Substitutions in a minibinder against a Xanthomonas aldolase

The target was the putative 4-hydroxy-4-methyl-2-oxoglutarate aldolase of Xanthomonas campestris pv. campestris.

Target sequence: MTWTTPDLCDRFPEVAVAEPLFRHFGGRTTFSGPIATVRCVEDNSRIRELASTPGDGRVLVVDGQGSLRHALFGDQIGAQAVANGWAGVLIHGCVRDVEILAGLPLGVLALAACPRRTERRDLGDVDVPVNFAGVAFVPGHWLYADANGVVVAAAPLSLEVVGMEH

Starting binder sequence: GIDLSKLSDEEFERLAGYFVALAIFIRKGEMKKKDIEQIKDRQVNLLRKRFPEYSYEEAEKFVEELQKIFLEKYSGIPIFKFAKDFLEEIKNN

Structure prediction before any mutation:
Amino acid sequence: MTWTTPDLCDRFPEVAVAEPLFRHFGGRTTFSGPIATVRCVEDNSRIRELASTPGDGRVLVVDGQGSLRHALFGDQIGAQAVANGWAGVLIHGCVRDVEILAGLPLGVLALAACPRRTERRDLGDVDVPVNFAGVAFVPGHWLYADANGVVVAAAPLSLEVVGMEH
Amino acid sequence: GIDLSKLSDEEFERLAGYFVALAIFIRKGEMKKKDIEQIKDRQVNLLRKRFPEYSYEEAEKFVEELQKIFLEKYSGIPIFKFAKDFLEEIKNN
Repeated sequence: MTWTTPDLCDRFPEVAVAEPLFRHFGGRTTFSGPIATVRCVEDNSRIRELASTPGDGRVLVVDGQGSLRHALFGDQIGAQAVANGWAGVLIHGCVRDVEILAGLPLGVLALAACPRRTERRDLGDVDVPVNFAGVAFVPGHWLYADANGVVVAAAPLSLEVVGMEH
Repeated sequence: GIDLSKLSDEEFERLAGYFVALAIFIRKGEMKKKDIEQIKDRQVNLLRKRFPEYSYEEAEKFVEELQKIFLEKYSGIPIFKFAKDFLEEIKNN
């Protein structure tokens, strides 16, 4: 059985829907999983660190404060996320290497492409709630993404119910 | 052996995507042996899900040979297109 974010909204009216700020850059446009978080300001140290740990099907949600001045994520961190089993990333900020990211089996949502990488100053917070696009992203909550957008739920949604029609 | 022509389009592209990840690790020079082993494991598990009659060790041997040939032929042209063309060539042989 499969799901779409419109069907999830129809079936589970309590889900939070992110404002439509993000574009898909990855090779997977449909992805979901438990949320892990980073909050940072033009520094991808914590993103690199988490992508190098077991993802276990999680989605890495990054609040980069909406900065358009530097890319927080590129092909190298993307390859590490793939190797470690992350389902995808959602970045309130920019990415680069987009022609390569499009070939990775990974969800990648971000505001835009930017060719300039951040510096790495060992800064940033992990495992904290982050807020952007009108939604609170809390570690351990669930994110569902497809071509229509992003929804968030406090617990995994019952997908078998969504797929059944009477 | 393992017959790649039996893969769905999604499975084929996902397999190609794992070769993209492998190429990134090699090209950037920040490769760790564990990253290559993790990619191999993902490729083995992808194939065993489609071909459950093969043991992990049988699928692993197949994947190791594919990786070896891929790295010998890798040219650095658009990585995803190269990975797909490589797998198409293997599929037809």

All structures and binding outcomes here were computed, and none was measured.

The first candidate had valine in place of Phe25 and lysine in place of Arg42, and was predicted to impair binding severely. In the starting binder, Phe25 on helix 1 lay against the target's helical Ala79, Gln80 and Ala83, while Arg42 on helix 2 hydrogen-bonded to the backbone of target Ala83. The variant could not be placed reliably. Losing the ring may have left too little contact at this stage, but the two effects were not separable. The start remained the working design.

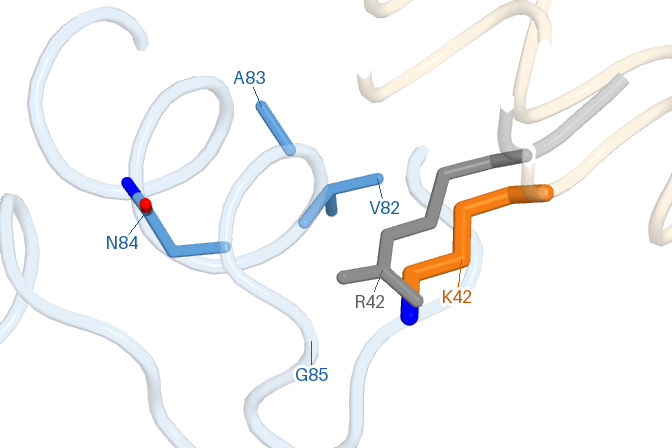
Lysine (orange) in place of Arg42 (gray), with target Val82, Ala83, Asn84 and Gly85 in blue. Only one of the repeated predictions is pictured each time, with dashes for its possible hydrogen bonds; the text follows the consensus of the predictions, so the two can differ.

With isoleucine in place of Tyr18 and glutamate in place of Met31, the binder was predicted to grip far worse. Tyr18 on helix 1 had covered target Val82 and Pro105, whereas isoleucine met target Ala83 in a shifted pose. Loop position 31 had no lasting contact in either form. Salt bridges formed elsewhere, but binder Val20 and Ile24 both left target Leu104, a hydrophobic loss that may have outweighed them. Neither substitution was kept.

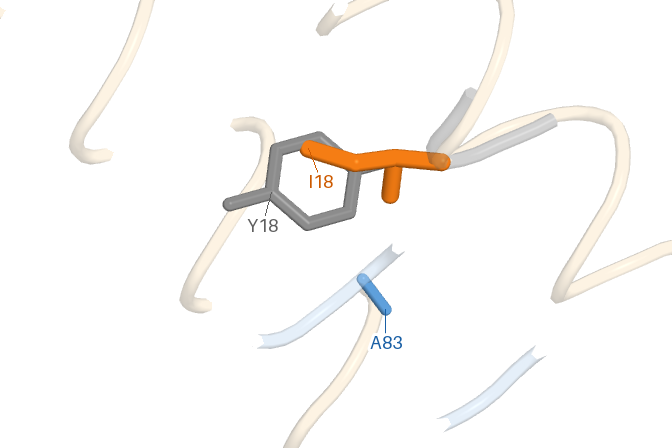
Isoleucine in place of Tyr18 near target Ala83, with the old binder laid onto the new pose.

Introduced together, lysine in place of Gly17, lysine in place of Arg42 and asparagine in place of Ile79 tightened predicted binding. Glycine on helix 1 had only grazed the target, while Lys17 reached target Val82 and Pro105, which plausibly suited the hydrocarbon stretch of its side chain. Lys42 hydrogen-bonded to target Asn84 instead of Ala83, and loop residue Asn79 made a new contact with target Gly103. The pose shifted, and binder Glu13 gained a salt bridge to target Arg28. No substitution could be credited alone, and all three entered the working design.

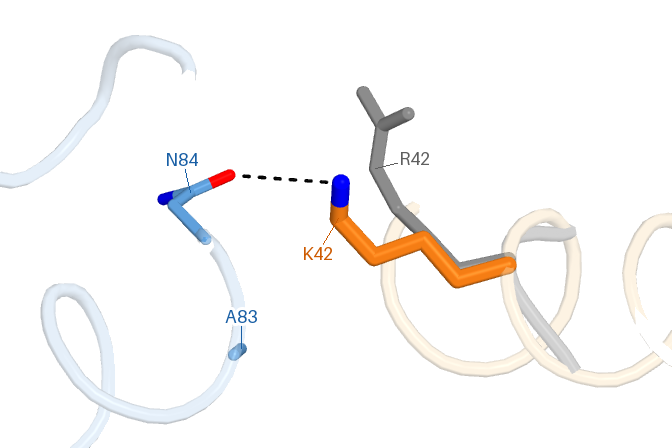
Lysine in place of Arg42 near target Ala83 and Asn84, with the old binder laid onto the new pose.

In predicted binding, tyrosines in place of Lys32 and Phe80 were neither a clear gain nor a clear loss. Loop residue Lys32 had sat near the like-charged target Arg48, and Tyr32 rested on target Gln76 instead. On helix 4, Tyr80 retained phenylalanine's backbone hydrogen bond to target Gly103 and its contact with target Pro105. Binder Glu13 and Lys28 lost salt bridges, perhaps offsetting any relief of repulsion. The working design stayed unchanged.

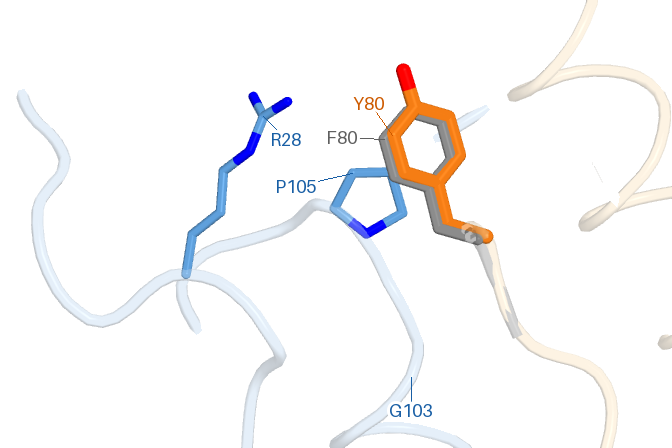
Tyrosine in place of Phe80, with target Arg28, Gly103 and Pro105.

In the candidate with methionine in place of Val20 and leucine in place of Phe80, the modelled interaction was greatly weakened. Val20 on helix 1 had touched target Leu104, next to the Gly103 and Pro105 held by binder Phe80. No dependable pose emerged. Reshaping two contacts on one target loop may have spoiled the fit, and the pair was dropped.

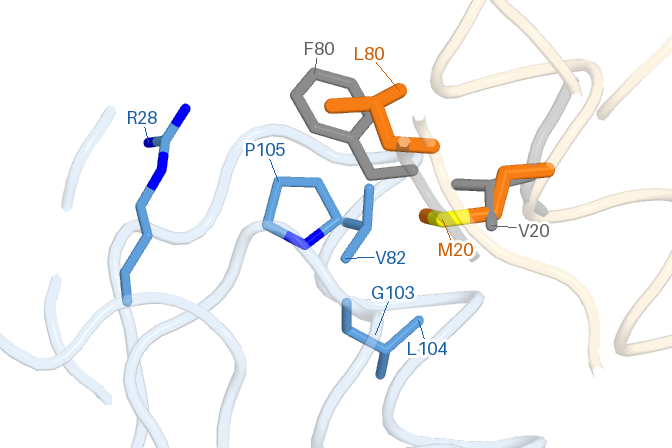
Methionine in place of Val20 and leucine in place of Phe80, with target Gly103, Leu104 and Pro105.

With methionine in place of Lys17, asparagine in place of Lys28 and phenylalanine in place of Lys42, predicted affinity was far lower. Lys28 on helix 1 had formed salt bridges with target Asp75 and Asp97, which neutral asparagine could not do. Phenylalanine's ring could not replace the hydrogen bond to target Asn84, and without a trustworthy pose, methionine's fit on target Val82 and Pro105 was unknown. Lost polar pairing was a plausible cause, and the candidate was set aside.

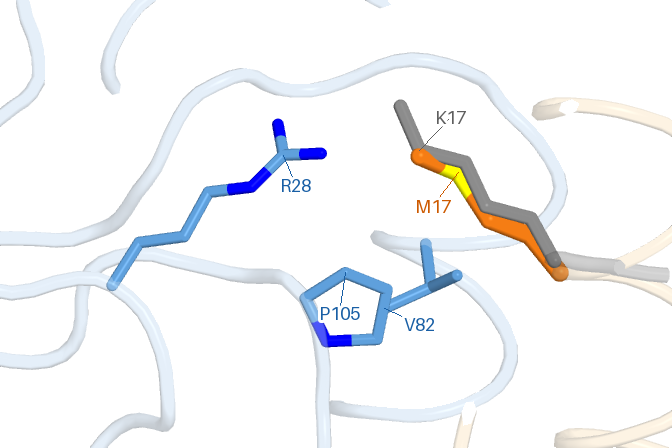
Methionine in place of Lys17, with target Arg28, Val82 and Pro105.

Modelled next were valine in place of Lys17, tyrosine in place of Lys28 and methionine in place of Phe80, which appeared to impair binding greatly. They shortened the side chain facing target Val82, removed the charge paired with target Asp75 and Asp97, and took the ring off target Pro105. Any of these could have mattered, since the new placement was too uncertain to interpret. None was retained.

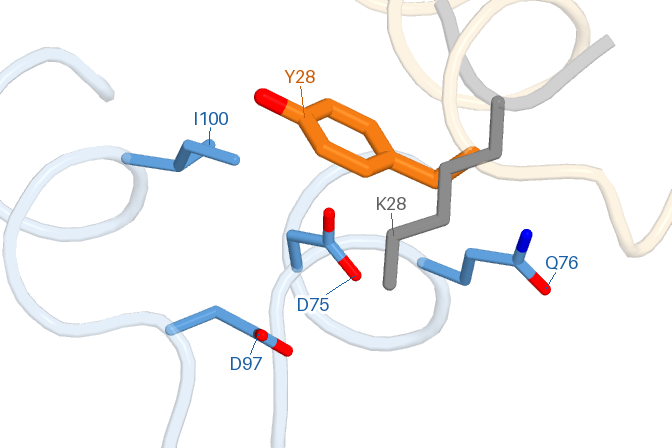
Tyrosine in place of Lys28, with target Asp75, Gln76, Asp97 and Ile100.

With asparagines in place of Ile24 and Phe25 and methionine in place of Phe80, the binder was expected to hold the target far worse. Ile24 on helix 1 had nestled among target Asp75, Gln76, Ala79, Ile100 and Leu104, with binder Phe25 alongside on target Ala79 and Gln80. Polar amides probably suited this partly hydrophobic surface poorly, although no reliable pose showed it and the ring at position 80 was also gone. The working design was left as it was.

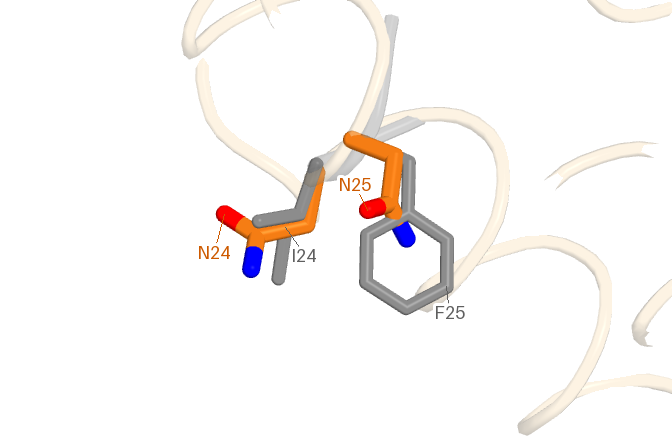
Asparagines in place of Ile24 and Phe25, with the old binder laid onto the new pose and no target residue near enough to draw.

In terms of predicted binding, glutamate in place of Asp9 with tyrosine in place of Lys32 was a slight improvement. Position 9 on helix 1 made no persistent contact before or after. Tyr32 again exchanged a like-charge approach to target Arg48 for packing against target Gln76, which may have helped, although binder Lys28 lost its salt bridge to target Asp75. Both substitutions were carried forward.

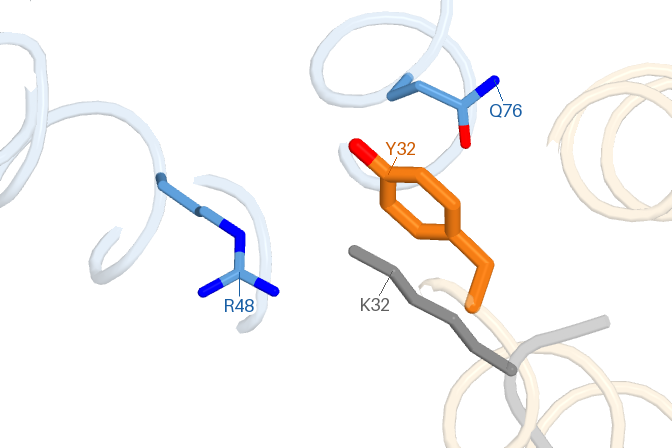
Tyrosine in place of Lys32, with target Arg48 and Gln76.

In the candidate with leucine in place of Val20 and glutamate in place of Lys34, the computed interaction was slightly strengthened. The longer Leu20 kept target Leu104 and also reached Pro105, possibly covering that nonpolar loop better, while binder Ile24 withdrew from target Leu104. Position 34 on helix 2 had no steady partner either way. This became the working design.

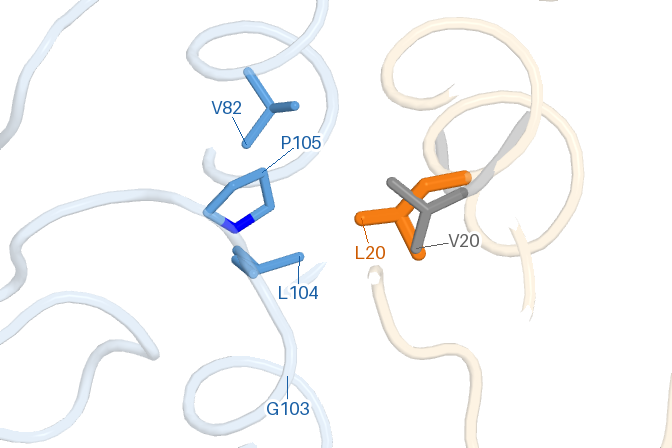
Leucine in place of Val20, with target Val82, Gly103, Leu104 and Pro105.

With isoleucine in place of Tyr18 and proline in place of Ser75, predicted affinity seemed slightly higher. Ile18 only brushed target Ala83, where tyrosine had rested, and binder loop position 75 still lacked a stable contact. Elsewhere, binder Ala21 reached target Ala83 and binder Gln38 hydrogen-bonded to target Gln80, while binder Leu20 and Ile24 shed some packing. These exchanges did not clearly explain the gain. Both substitutions were kept, though Ile18 had fared badly in an earlier combination.

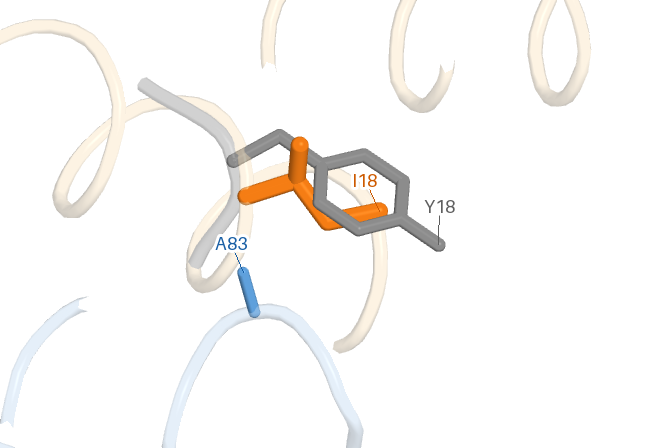
Isoleucine in place of Tyr18, with target Ala83.

Tryptophan in place of Lys17 and threonine in place of Phe25 were then modelled, and appeared to impair binding sharply. Trp17 spread across target Val82, Ala83, Leu104 and Pro105, but Thr25 gave up nearly all of phenylalanine's contact with target Gln76, Ala79 and Gln80. The pose moved, separating binder Glu13, Leu20 and Ala21 from target Arg28, Leu104 and Ala83, respectively. The bulky indole may have displaced helix 1. The candidate was discarded.

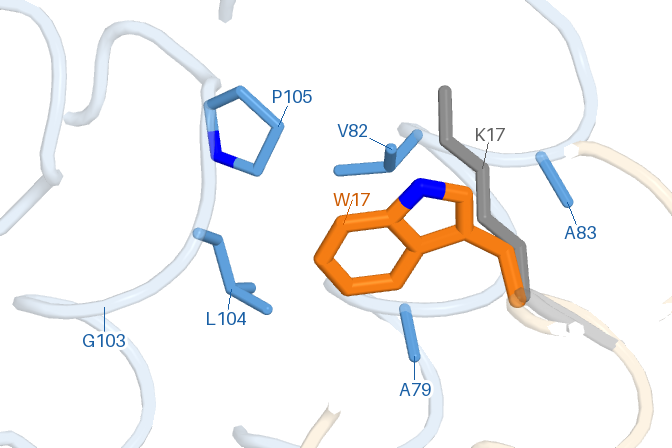
Tryptophan in place of Lys17 near target Val82, Ala83, Leu104 and Pro105, with the old binder laid onto the new pose.

With tyrosine in place of Ile77 and tryptophan in place of Phe80, the binder's predicted grip was about the same. Loop residue Tyr77 lay on target Ile100 as isoleucine had, and Trp80 preserved the contacts with target Gly103 and Pro105. The larger side chains found no new partners and were not adopted.

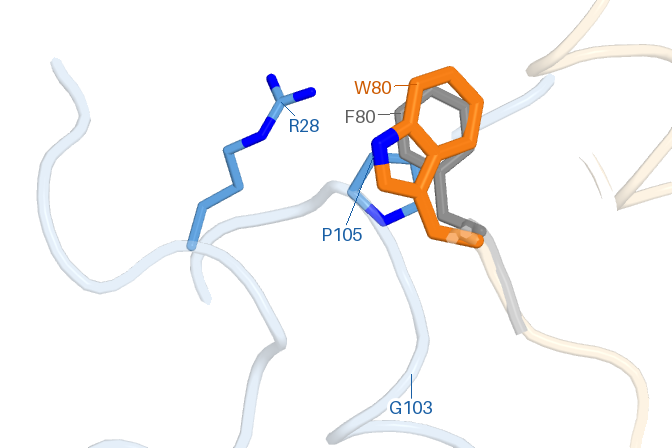
Tryptophan in place of Phe80, with target Arg28, Gly103 and Pro105.

Built into the working design, valine in place of Phe25, threonine in place of Leu46 and glutamate in place of Asp85 slightly tightened predicted binding. Val25 only skimmed target Ala79, and positions 46 on helix 2 and 85 on helix 4 had no regular contacts before or after. However, binder Tyr32 and Asp35 gained hydrogen bonds to target Asp75 and Gln76, respectively, and binder Ile24 returned to target Ile100. These may have compensated for the ring, as the first candidate had carried Val25 without Tyr32. All three were kept.

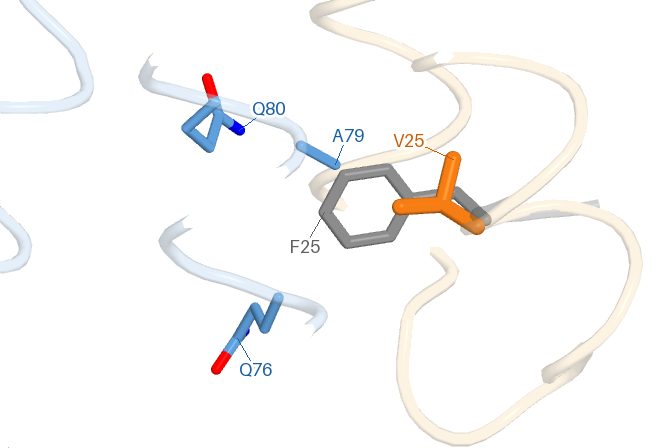
Valine in place of Phe25, with target Gln76, Ala79 and Gln80.

That candidate was the best overall, with a confidently modelled interface and far better predicted binding than the start.

Final binder sequence: GIDLSKLSEEEFERLAKIFLALAIVIRKGEMYKEDIEQIKDKQVNTLRKRFPEYSYEEAEKFVEELQKIFLEKYPGIPNFKFAKEFLEEIKNN

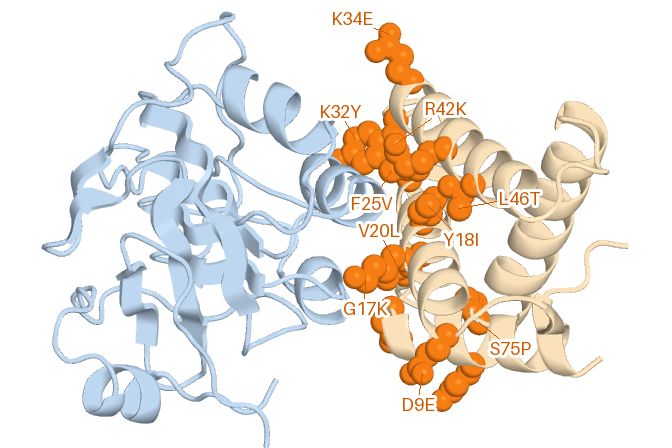
The final complex, with the target pale blue, the binder pale orange and side chains that differ from the start as orange spheres.

The predictions favored a helix 1 that covered the target's nonpolar patch, with lysine at binder position 17 on target Val82 and Pro105, aliphatic residues at 20 and 24 on target Leu104 and Ile100, and alanine at 21 on target Ala79 and Ala83. Complementary charges flanked it, binder Glu13 facing target Arg28 and binder Lys28 facing target Asp75. Binder Tyr32, Asp35, Gln38 and Lys42 supplied hydrogen bonds along the target helix from Asp75 to Asn84, while binder Ile39, Ile77 and Asn79 added packing. At binder position 80, all three aromatic residues tried were tolerated against target Pro105.

The predictions disfavored combinations that replaced binder Lys17 or Lys28, made position 24 polar, or removed the ring at 80, although none of these was tested alone. Smaller side chains at binder positions 18 and 25 were favored only in some combinations, apparently where neighboring contacts compensated.